# Side-chain replacements in a nanobody against an archaeal thioredoxin family protein

The target is a thioredoxin family protein from a Thermoplasmata archaeon.

Target sequence: MEKWGAEAFQGNRLDRPGDWGICFLADWCPFCRAYVRVFKKLDGAAPFPLAIADVTDLDSPLWDSFHIDVVPTLVAFRDGKAIWRKDGERMVGLTARDLDELRKALAR

Starting nanobody, numbered sequentially along the chain: QVQLVESGGGLVQVGGSLRLSCVVSGSYFSDSDMGWYRQAPGKRREMVADIEYDGTTSYAGSVKGRFTISRDNAKKTSYLQMNNVKPEDTGVYYCRLDLFDEYWGQGTQVTVSS

A model of the two together, with the target as the first chain:
Amino acid sequence: MEKWGAEAFQGNRLDRPGDWGICFLADWCPFCRAYVRVFKKLDGAAPFPLAIADVTDLDSPLWDSFHIDVVPTLVAFRDGKAIWRKDGERMVGLTARDLDELRKALAR
Amino acid sequence: QVQLVESGGGLVQVGGSLRLSCVVSGSYFSDSDMGWYRQAPGKRREMVADIEYDGTTSYAGSVKGRFTISRDNAKKTSYLQMNNVKPEDTGVYYCRLDLFDEYWGQGTQVTVSS
């Protein structure tokens, strides 16, 4: 699974064609550390590639470009455009169900 | 910066025992999966044992029943207890840590002599 910084994006767009499931993660966040193993287990099983957008650096422009308030945050991209998004819930984060919703969003 | 330092390698007689240690710094050790791999000359690096963050273990068939992997989260250390060693256990043993990224130690040589 690839891990990207701000260099993979132009503003709020992914600089890659096709369908992507991308999770914005920071290593200092306990919910991100718990979720990354769930997210990695679906690599190769999803009908589209997955990647991690690393926002560990609080100075990363991705915080502003995507208006991120809470990590982890899961986003579906199609041809560079974010078409679906789920922000992690406080005290909960994200779950495997959120990956299922991402798959449904990209199935359209 | 994440560092993994293996120790405990050396010469051991067939049927003997050896304990390898891997001390980790600069990581969220308790959330990480740990493993031990080995590489003999001219062969691919192979898995020996894995221990997940929750203590779940798995072993290569060739070492099951002879080797035991364990972890001590307070000391940020992973251990490989090697019992009843065989000549085919000779190789360089590498510690592995996996969370966001995969990290490897420098390796420690284990040589089984008859």
């Amino acid at each position: 699974m690839e891990k990207w910084g701000a260099e993979a994006f132009q503003g709020n767009r992914l600089d890659r064609p096709g369908d992507w499931g991308i999770c914005f993660l920071a290593d200092w966040c306990p919910f991100c550390r718990a979720y990354v193993r769930v997210f990695k287990k679906l690599d190769g099983a999803a009908p589209f590639p997955l990647a991690i957008a690393d926002v560990t650096d609080l100075d990363s422009p991705l915080w502003d470009s995507f208006h991120i308030d809470v990590v982890p945050t899961l986003v579906a991209f199609r041809d560079g455009k974010a078409i679906w998004r789920k922000d992690g819930e406080r005290m909960v984060g994200l779950t495997a169900r959120d990956l299922d919703e991402l798959r449904k969003a990209l199935a359209r | 910066q994440v560092q993994l330092v293996e120790s405990g390698g050396g010469l051991v007689q067939v049927g003997g025992s050896l304990r390898l240690s891997c001390v980790v710094s600069g990581s969220y050790f308790s959330d990480s999966d740990m493993g031990w791999y080995r590489q003999a000359p001219g062969k691919r690096r192979e898995m020996v044992a894995d221990i997940e963050y929750d203590g779940t273990t798995s072993y290569a068939g060739s070492v099951k029943g002879r080797f035991t992997i364990s972890r001590d989260n307070a000391k940020k250390t992973s251990y490989l207890q090697m019992n009843n060693v065989k000549p085919e256990d000779t190789g360089v043993y590498y510690c592995r840590l996996d969370l966001f990224d995969e990290y490897w130690g420098q390796g420690t040589q284990v040589t089984v002599s008859s």

None of these binders has been made or assayed, and all structures and binding effects are computed predictions.

## 1. D31N and D98N

The first round converts the binder's Asp31 (CDR1) and Asp98 (CDR3) to neutral amides. Neither has assignable contacts, because the starting design, which serves as the reference, cannot be placed reliably on the target. The pair is predicted to be unfavorable for binding. Placement stays uncertain, and although lost negative charge may matter, the two effects cannot be separated.

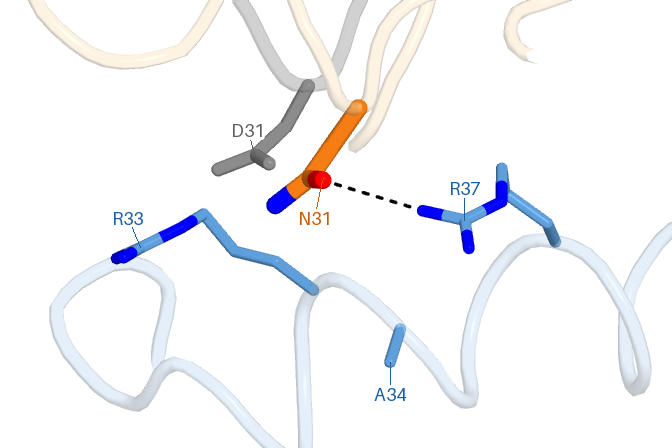
D31N near target Arg33, Ala34 and Arg37, with the old side chain gray, the new one orange and target residues blue. Only one of the repeated predictions is pictured each time, with dashes for its possible hydrogen bonds; a bond that most other predictions lack is treated as absent in the text.

## 2. L99F

An aromatic ring replaces CDR3 Leu99, which has no known partner. Put simply, L99F makes the modelled binder hold the target less tightly. No dependable pose emerges to explain why.

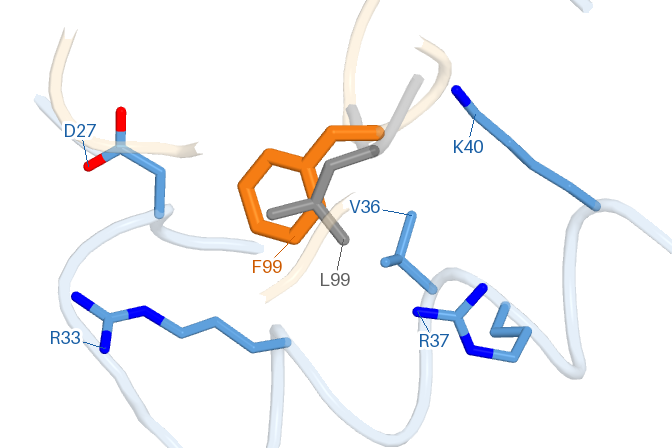
L99F with target Asp27, Arg33, Val36, Arg37 and Lys40.

## 3. Y28E

Tyr28 of CDR1, also without defined contacts, becomes glutamate. Should the binder carry Y28E, its predicted affinity holds roughly steady. Glu28 rests against target Arg33, but this contact brings no evident gain, and the reference is retained.

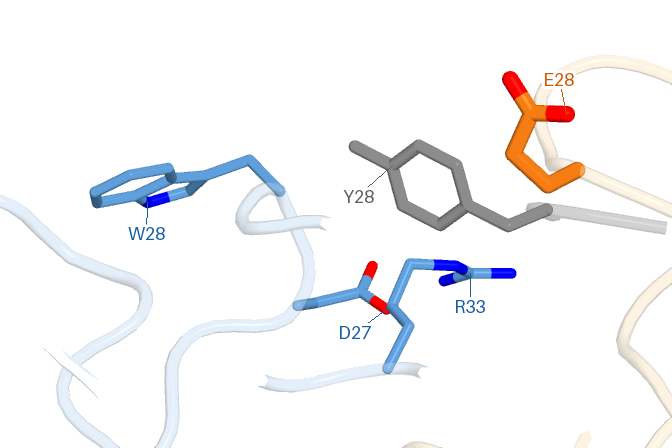
Y28E with target Asp27, Trp28 and Arg33.

## 4. Y28H, D31E, E52L and D101N

This round alters Tyr28 and Asp31 in CDR1, Glu52 in CDR2 and Asp101 in CDR3, none of which has an established partner. The computed effect on binding is essentially null. The pose remains unresolved, and opposing effects could be hidden within the set.

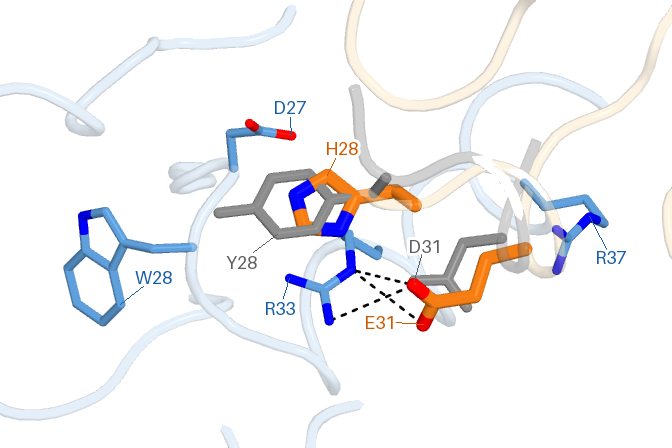
D31E and Y28H with target Asp27, Trp28, Arg33 and Arg37.

## 5. D31S

The binder's Asp31, still unplaced, gives way to a small, uncharged serine. D31S is predicted to be unfavorable for binding. No contacts can be assigned, but this isolated replacement suggests that the carboxylate is useful.

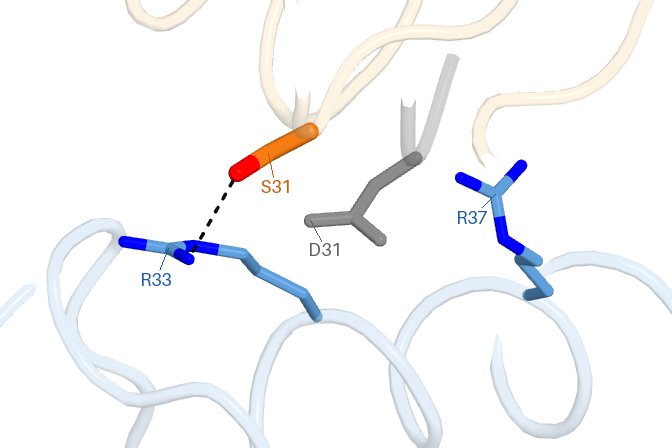
D31S with target Arg33 and Arg37.

## 6. S58N

Ser58 in CDR2, with no identified contact, becomes the larger asparagine. In plain terms, the binder is expected to stick about as well as before. The complex is still undefined, so this polar exchange is uninformative structurally.

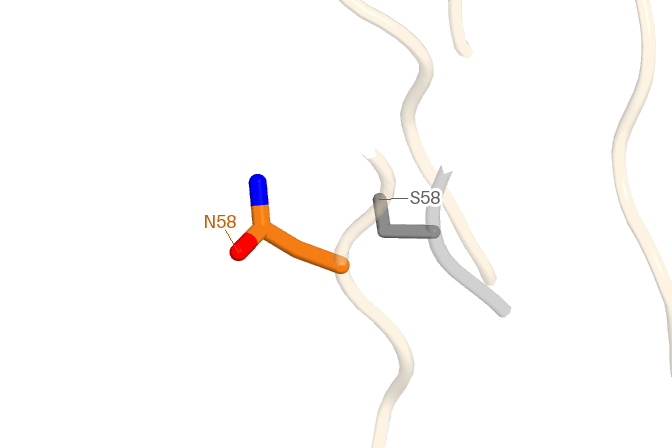
S58N, with no target residue close enough to be drawn.

## 7. Y53K

A flexible, positively charged lysine replaces CDR2 Tyr53, whose partners are undetermined. With Y53K, predicted affinity stays about level. Tolerance in a binder that still lacks a settled pose says little about what this position prefers.

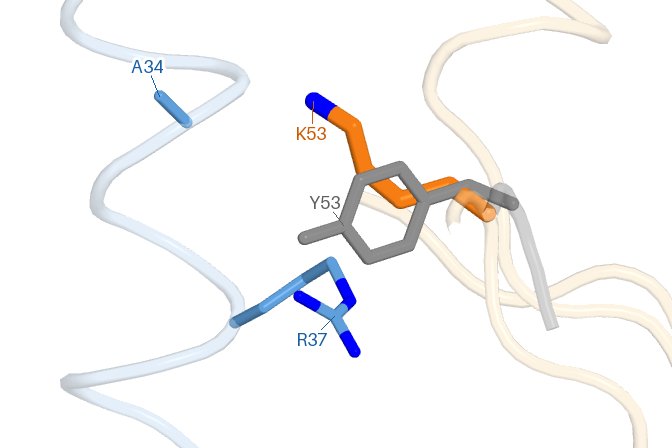
Y53K with target Ala34 and Arg37.

## 8. D31Q, L99D, F100D and D101A

The binder's Asp31 and Asp101 lose their charges, while Leu99 and Phe100 become aspartates. None has defined contacts in the reference. The computed effect on binding is unfavorable. The variant cannot be placed either, and the loss of either CDR3 hydrophobic bulk or the original carboxylates could contribute.

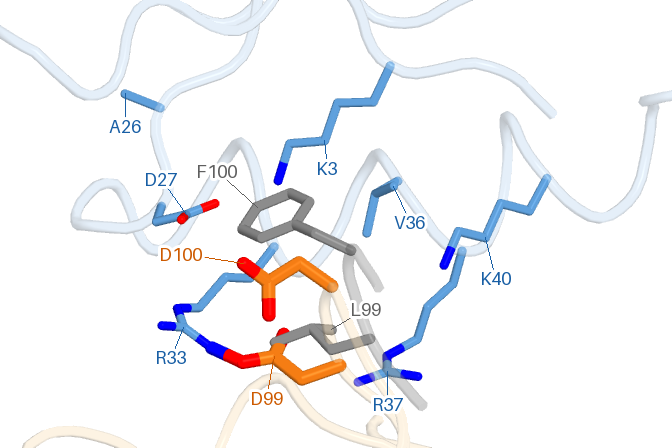
F100D and L99D with target Lys3, Ala26, Asp27, Arg33, Val36, Arg37 and Lys40.

## 9. Y28L and L99K

Binder Tyr28 becomes aliphatic and Leu99 becomes basic, both from positions without known partners. The combination is predicted to be detrimental to binding. Lysine might suit a nonpolar or basic surface poorly, but no reliable contacts test that idea.

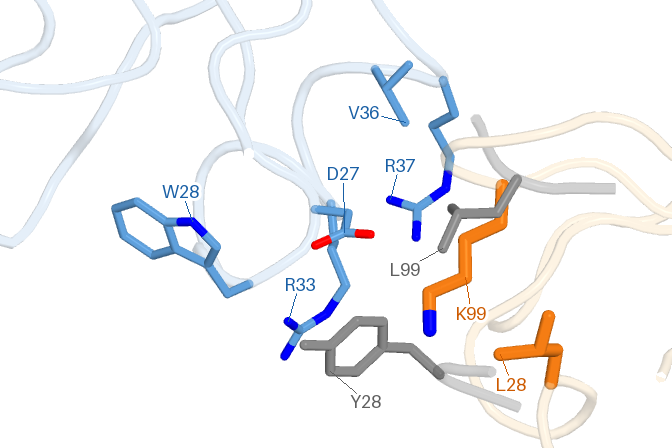
L99K and Y28L with target Asp27, Trp28, Arg33, Val36 and Arg37.

## 10. D31G

Glycine removes the side chain of the binder's unplaced Asp31. Put simply, D31G loosens the predicted hold on the target. The pose is again uncertain, but every variant that neutralizes position 31 has fared worse, which suggests a preference for an acid.

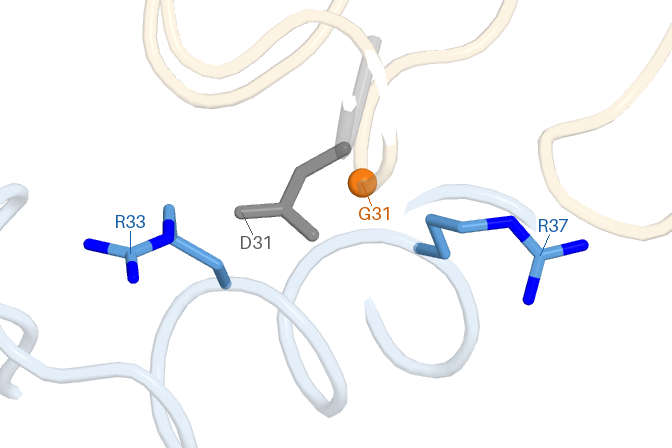
D31G with target Arg33 and Arg37.

## 11. D98N and L99F

Two earlier CDR3 replacements are combined at Asp98 and Leu99, whose contacts remain unknown. Should the binder carry both, its affinity is expected to fall. No credible pose appears. Since L99F is unfavorable alone, D98N need not be responsible, and the starting design remains the reference.

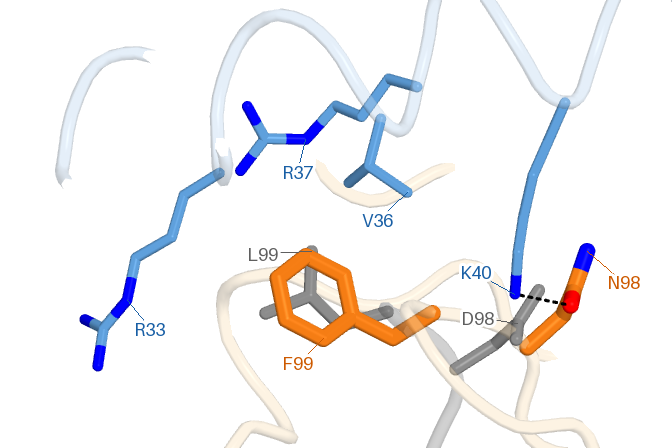
L99F and D98N with target Arg33, Val36, Arg37 and Lys40.

## 12. Y28F, D33Q, L99W and F100W

In CDR1, Tyr28 loses its hydroxyl and Asp33 becomes glutamine, while CDR3 Leu99 and Phe100 both become tryptophan. None of the old residues has assignable contacts. The computed effect is favorable, and this variant becomes the reference.

An interface now emerges. Phe28 lies against Arg33 and Gln33 against Arg37, both partners belonging to a target helix. Trp99 packs against target Asp27, Arg33 and Val36, hydrogen-bonds to the Arg33 backbone, and uses its own backbone to bond with Lys40. Trp100 contacts the target's Lys3, Ala26 and Asp27 in loops, Leu25 and Asp54 in strands, and helical Val36. Its backbone hydrogen-bonds to target Lys3 and Lys40.

The broad indoles plausibly anchor CDR3, and Trp99 offers a hydrogen-bond donor that neither leucine nor phenylalanine has. No single replacement, however, can be credited with the gain.

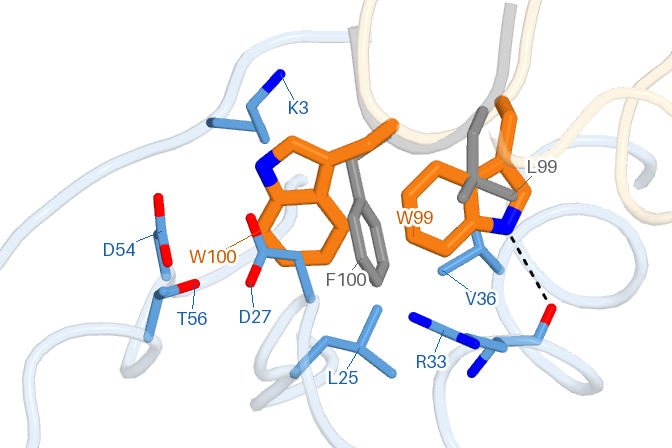
F100W and L99W with target Lys3, Leu25, Asp27, Arg33, Val36, Asp54 and Thr56.

## 13. Y53H

Histidine replaces the binder's Tyr53, which now packs against Arg37 and Val38 on the target helix. Y53H is predicted to be about neutral for binding and is not carried forward. The smaller ring only grazes target Ala34, Arg37 and Val38, suggesting that close packing here contributes little.

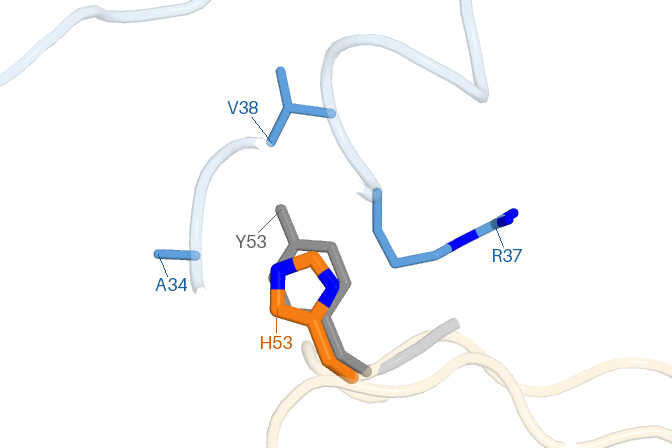
Y53H with target Ala34, Arg37 and Val38.

## 14. D31E and M34V

CDR1 Asp31, which rests against target Arg33, is lengthened to glutamate, and Met34, which makes no persistent target contact, becomes valine. In short, the pair makes the modelled binder stick more tightly, and the variant becomes the reference.

Glu31 keeps the packing and adds a salt bridge to target Arg33, while Val34 still has no lasting partner. The extra methylene probably brings the carboxylate within reach, although an indirect contribution from M34V cannot be excluded. D31E showed no net benefit in round 4, but there it had different companions and no stable pose.

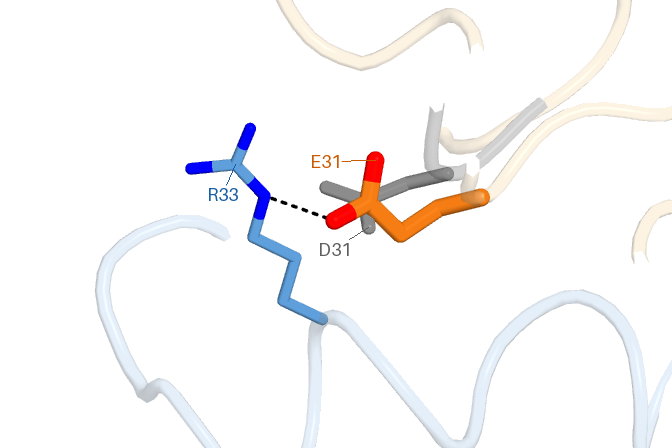
D31E with target Arg33.

## 15. F28W, Q33E, Y53E and W100Y

This round changes the binder's Phe28, now just brushing target Arg33; Gln33, packed against Arg37; and Tyr53, against Arg37 and Val38. It also replaces Trp100, which contacts target Lys3, Leu25, Ala26, Asp27, Val36 and Asp54 and bonds to Lys3 through its backbone. With these replacements, predicted affinity falls sharply, so the reference stands.

The binder can no longer be placed with confidence. Tyrosine may fill the Trp100 site poorly, or the new glutamates may crowd existing acids around target Arg37, but neither explanation is isolated.

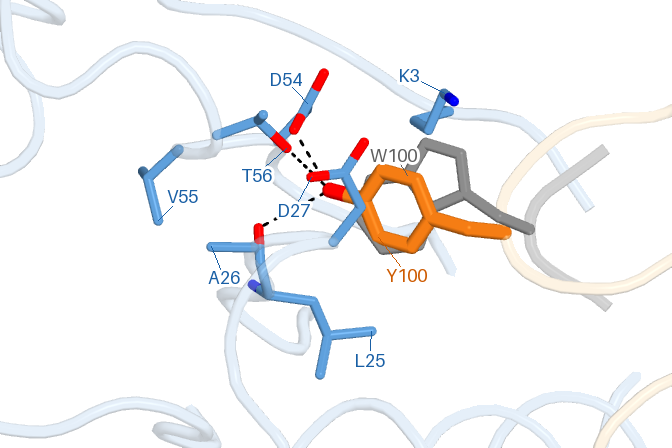
W100Y with target Lys3, Leu25, Ala26, Asp27, Asp54, Val55 and Thr56.

## 16. D98E

CDR3 Asp98, salt-bridged to target Arg37 and Lys40, is extended by one methylene. The computed effect on binding is unfavorable, and Asp98 is kept. Glu98 forms the same bridges, so the contacts do not explain the decline. The longer chain may sacrifice more flexibility on binding without gaining a partner.

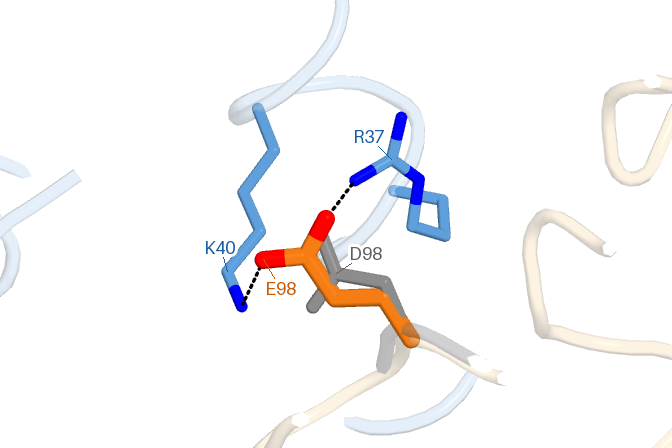
D98E with target Arg37 and Lys40.

## 17. S27A

Alanine removes the hydroxyl of CDR1 Ser27, which touches target Arg33 only marginally. S27A is predicted to be favorable for binding and enters the reference. Ala27 has no persistent target contact, so any benefit is presumably indirect, perhaps through loop conformation.

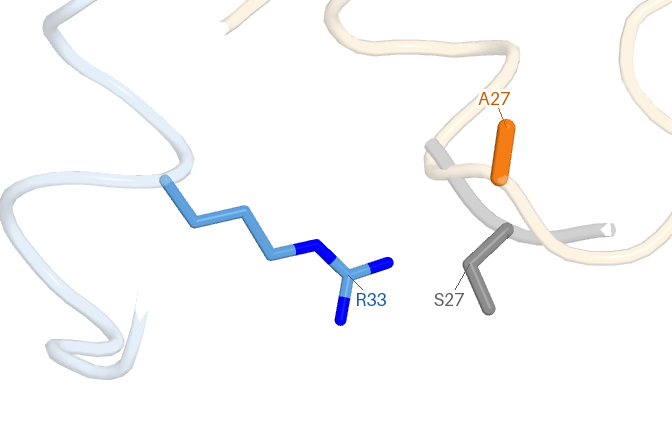
S27A with target Arg33.

## What the target favors

The best design carries S27A, Y28F, D31E, D33Q, M34V, L99W and F100W. Its predicted binding is far better than that of the starting nanobody, although confidence in the interface is only moderate.

Final sequence: QVQLVESGGGLVQVGGSLRLSCVVSGAFFSESQVGWYRQAPGKRREMVADIEYDGTTSYAGSVKGRFTISRDNAKKTSYLQMNNVKPEDTGVYYCRLDWWDEYWGQGTQVTVSS

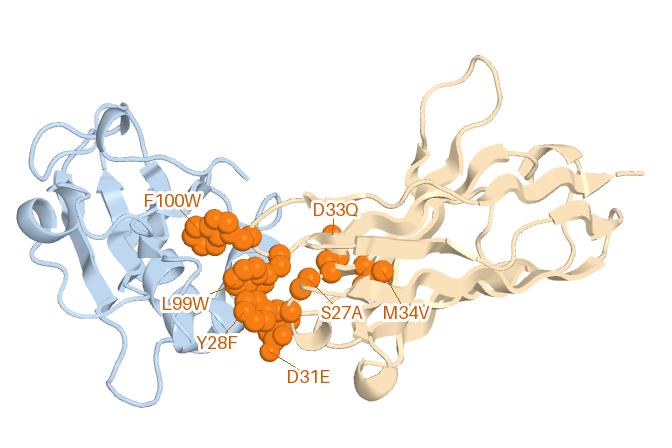
The whole final complex, with the target pale blue, the binder pale orange and side chains that differ from the start as orange spheres.

The predictions favor acidic binder residues facing the target's basic groups. Glu31 pairs with Arg33, Glu52 with Arg37, Asp98 with Arg37 and Lys40, the binder's Asp54 with Lys41, and Asp101 with Lys3. Reach appears to matter, with glutamate favored at 31 and aspartate at 98.

They also favor tryptophans at binder positions 99 and 100, which pack around target Asp27 and Val36, with Trp100 extending to Leu25 and Ala26. Binder Phe28 and Gln33 add packing against the helical arginines, position 53 accepts tyrosine or histidine, and alanine is preferred to serine at 27.

The models argue against neutralizing position 31, lengthening Asp98 or introducing phenylalanine at 99. More tentatively, since the evidence comes from combined replacements, they disfavor charges at 99 and 100, a smaller ring at 100, and added glutamates at 33 and 53.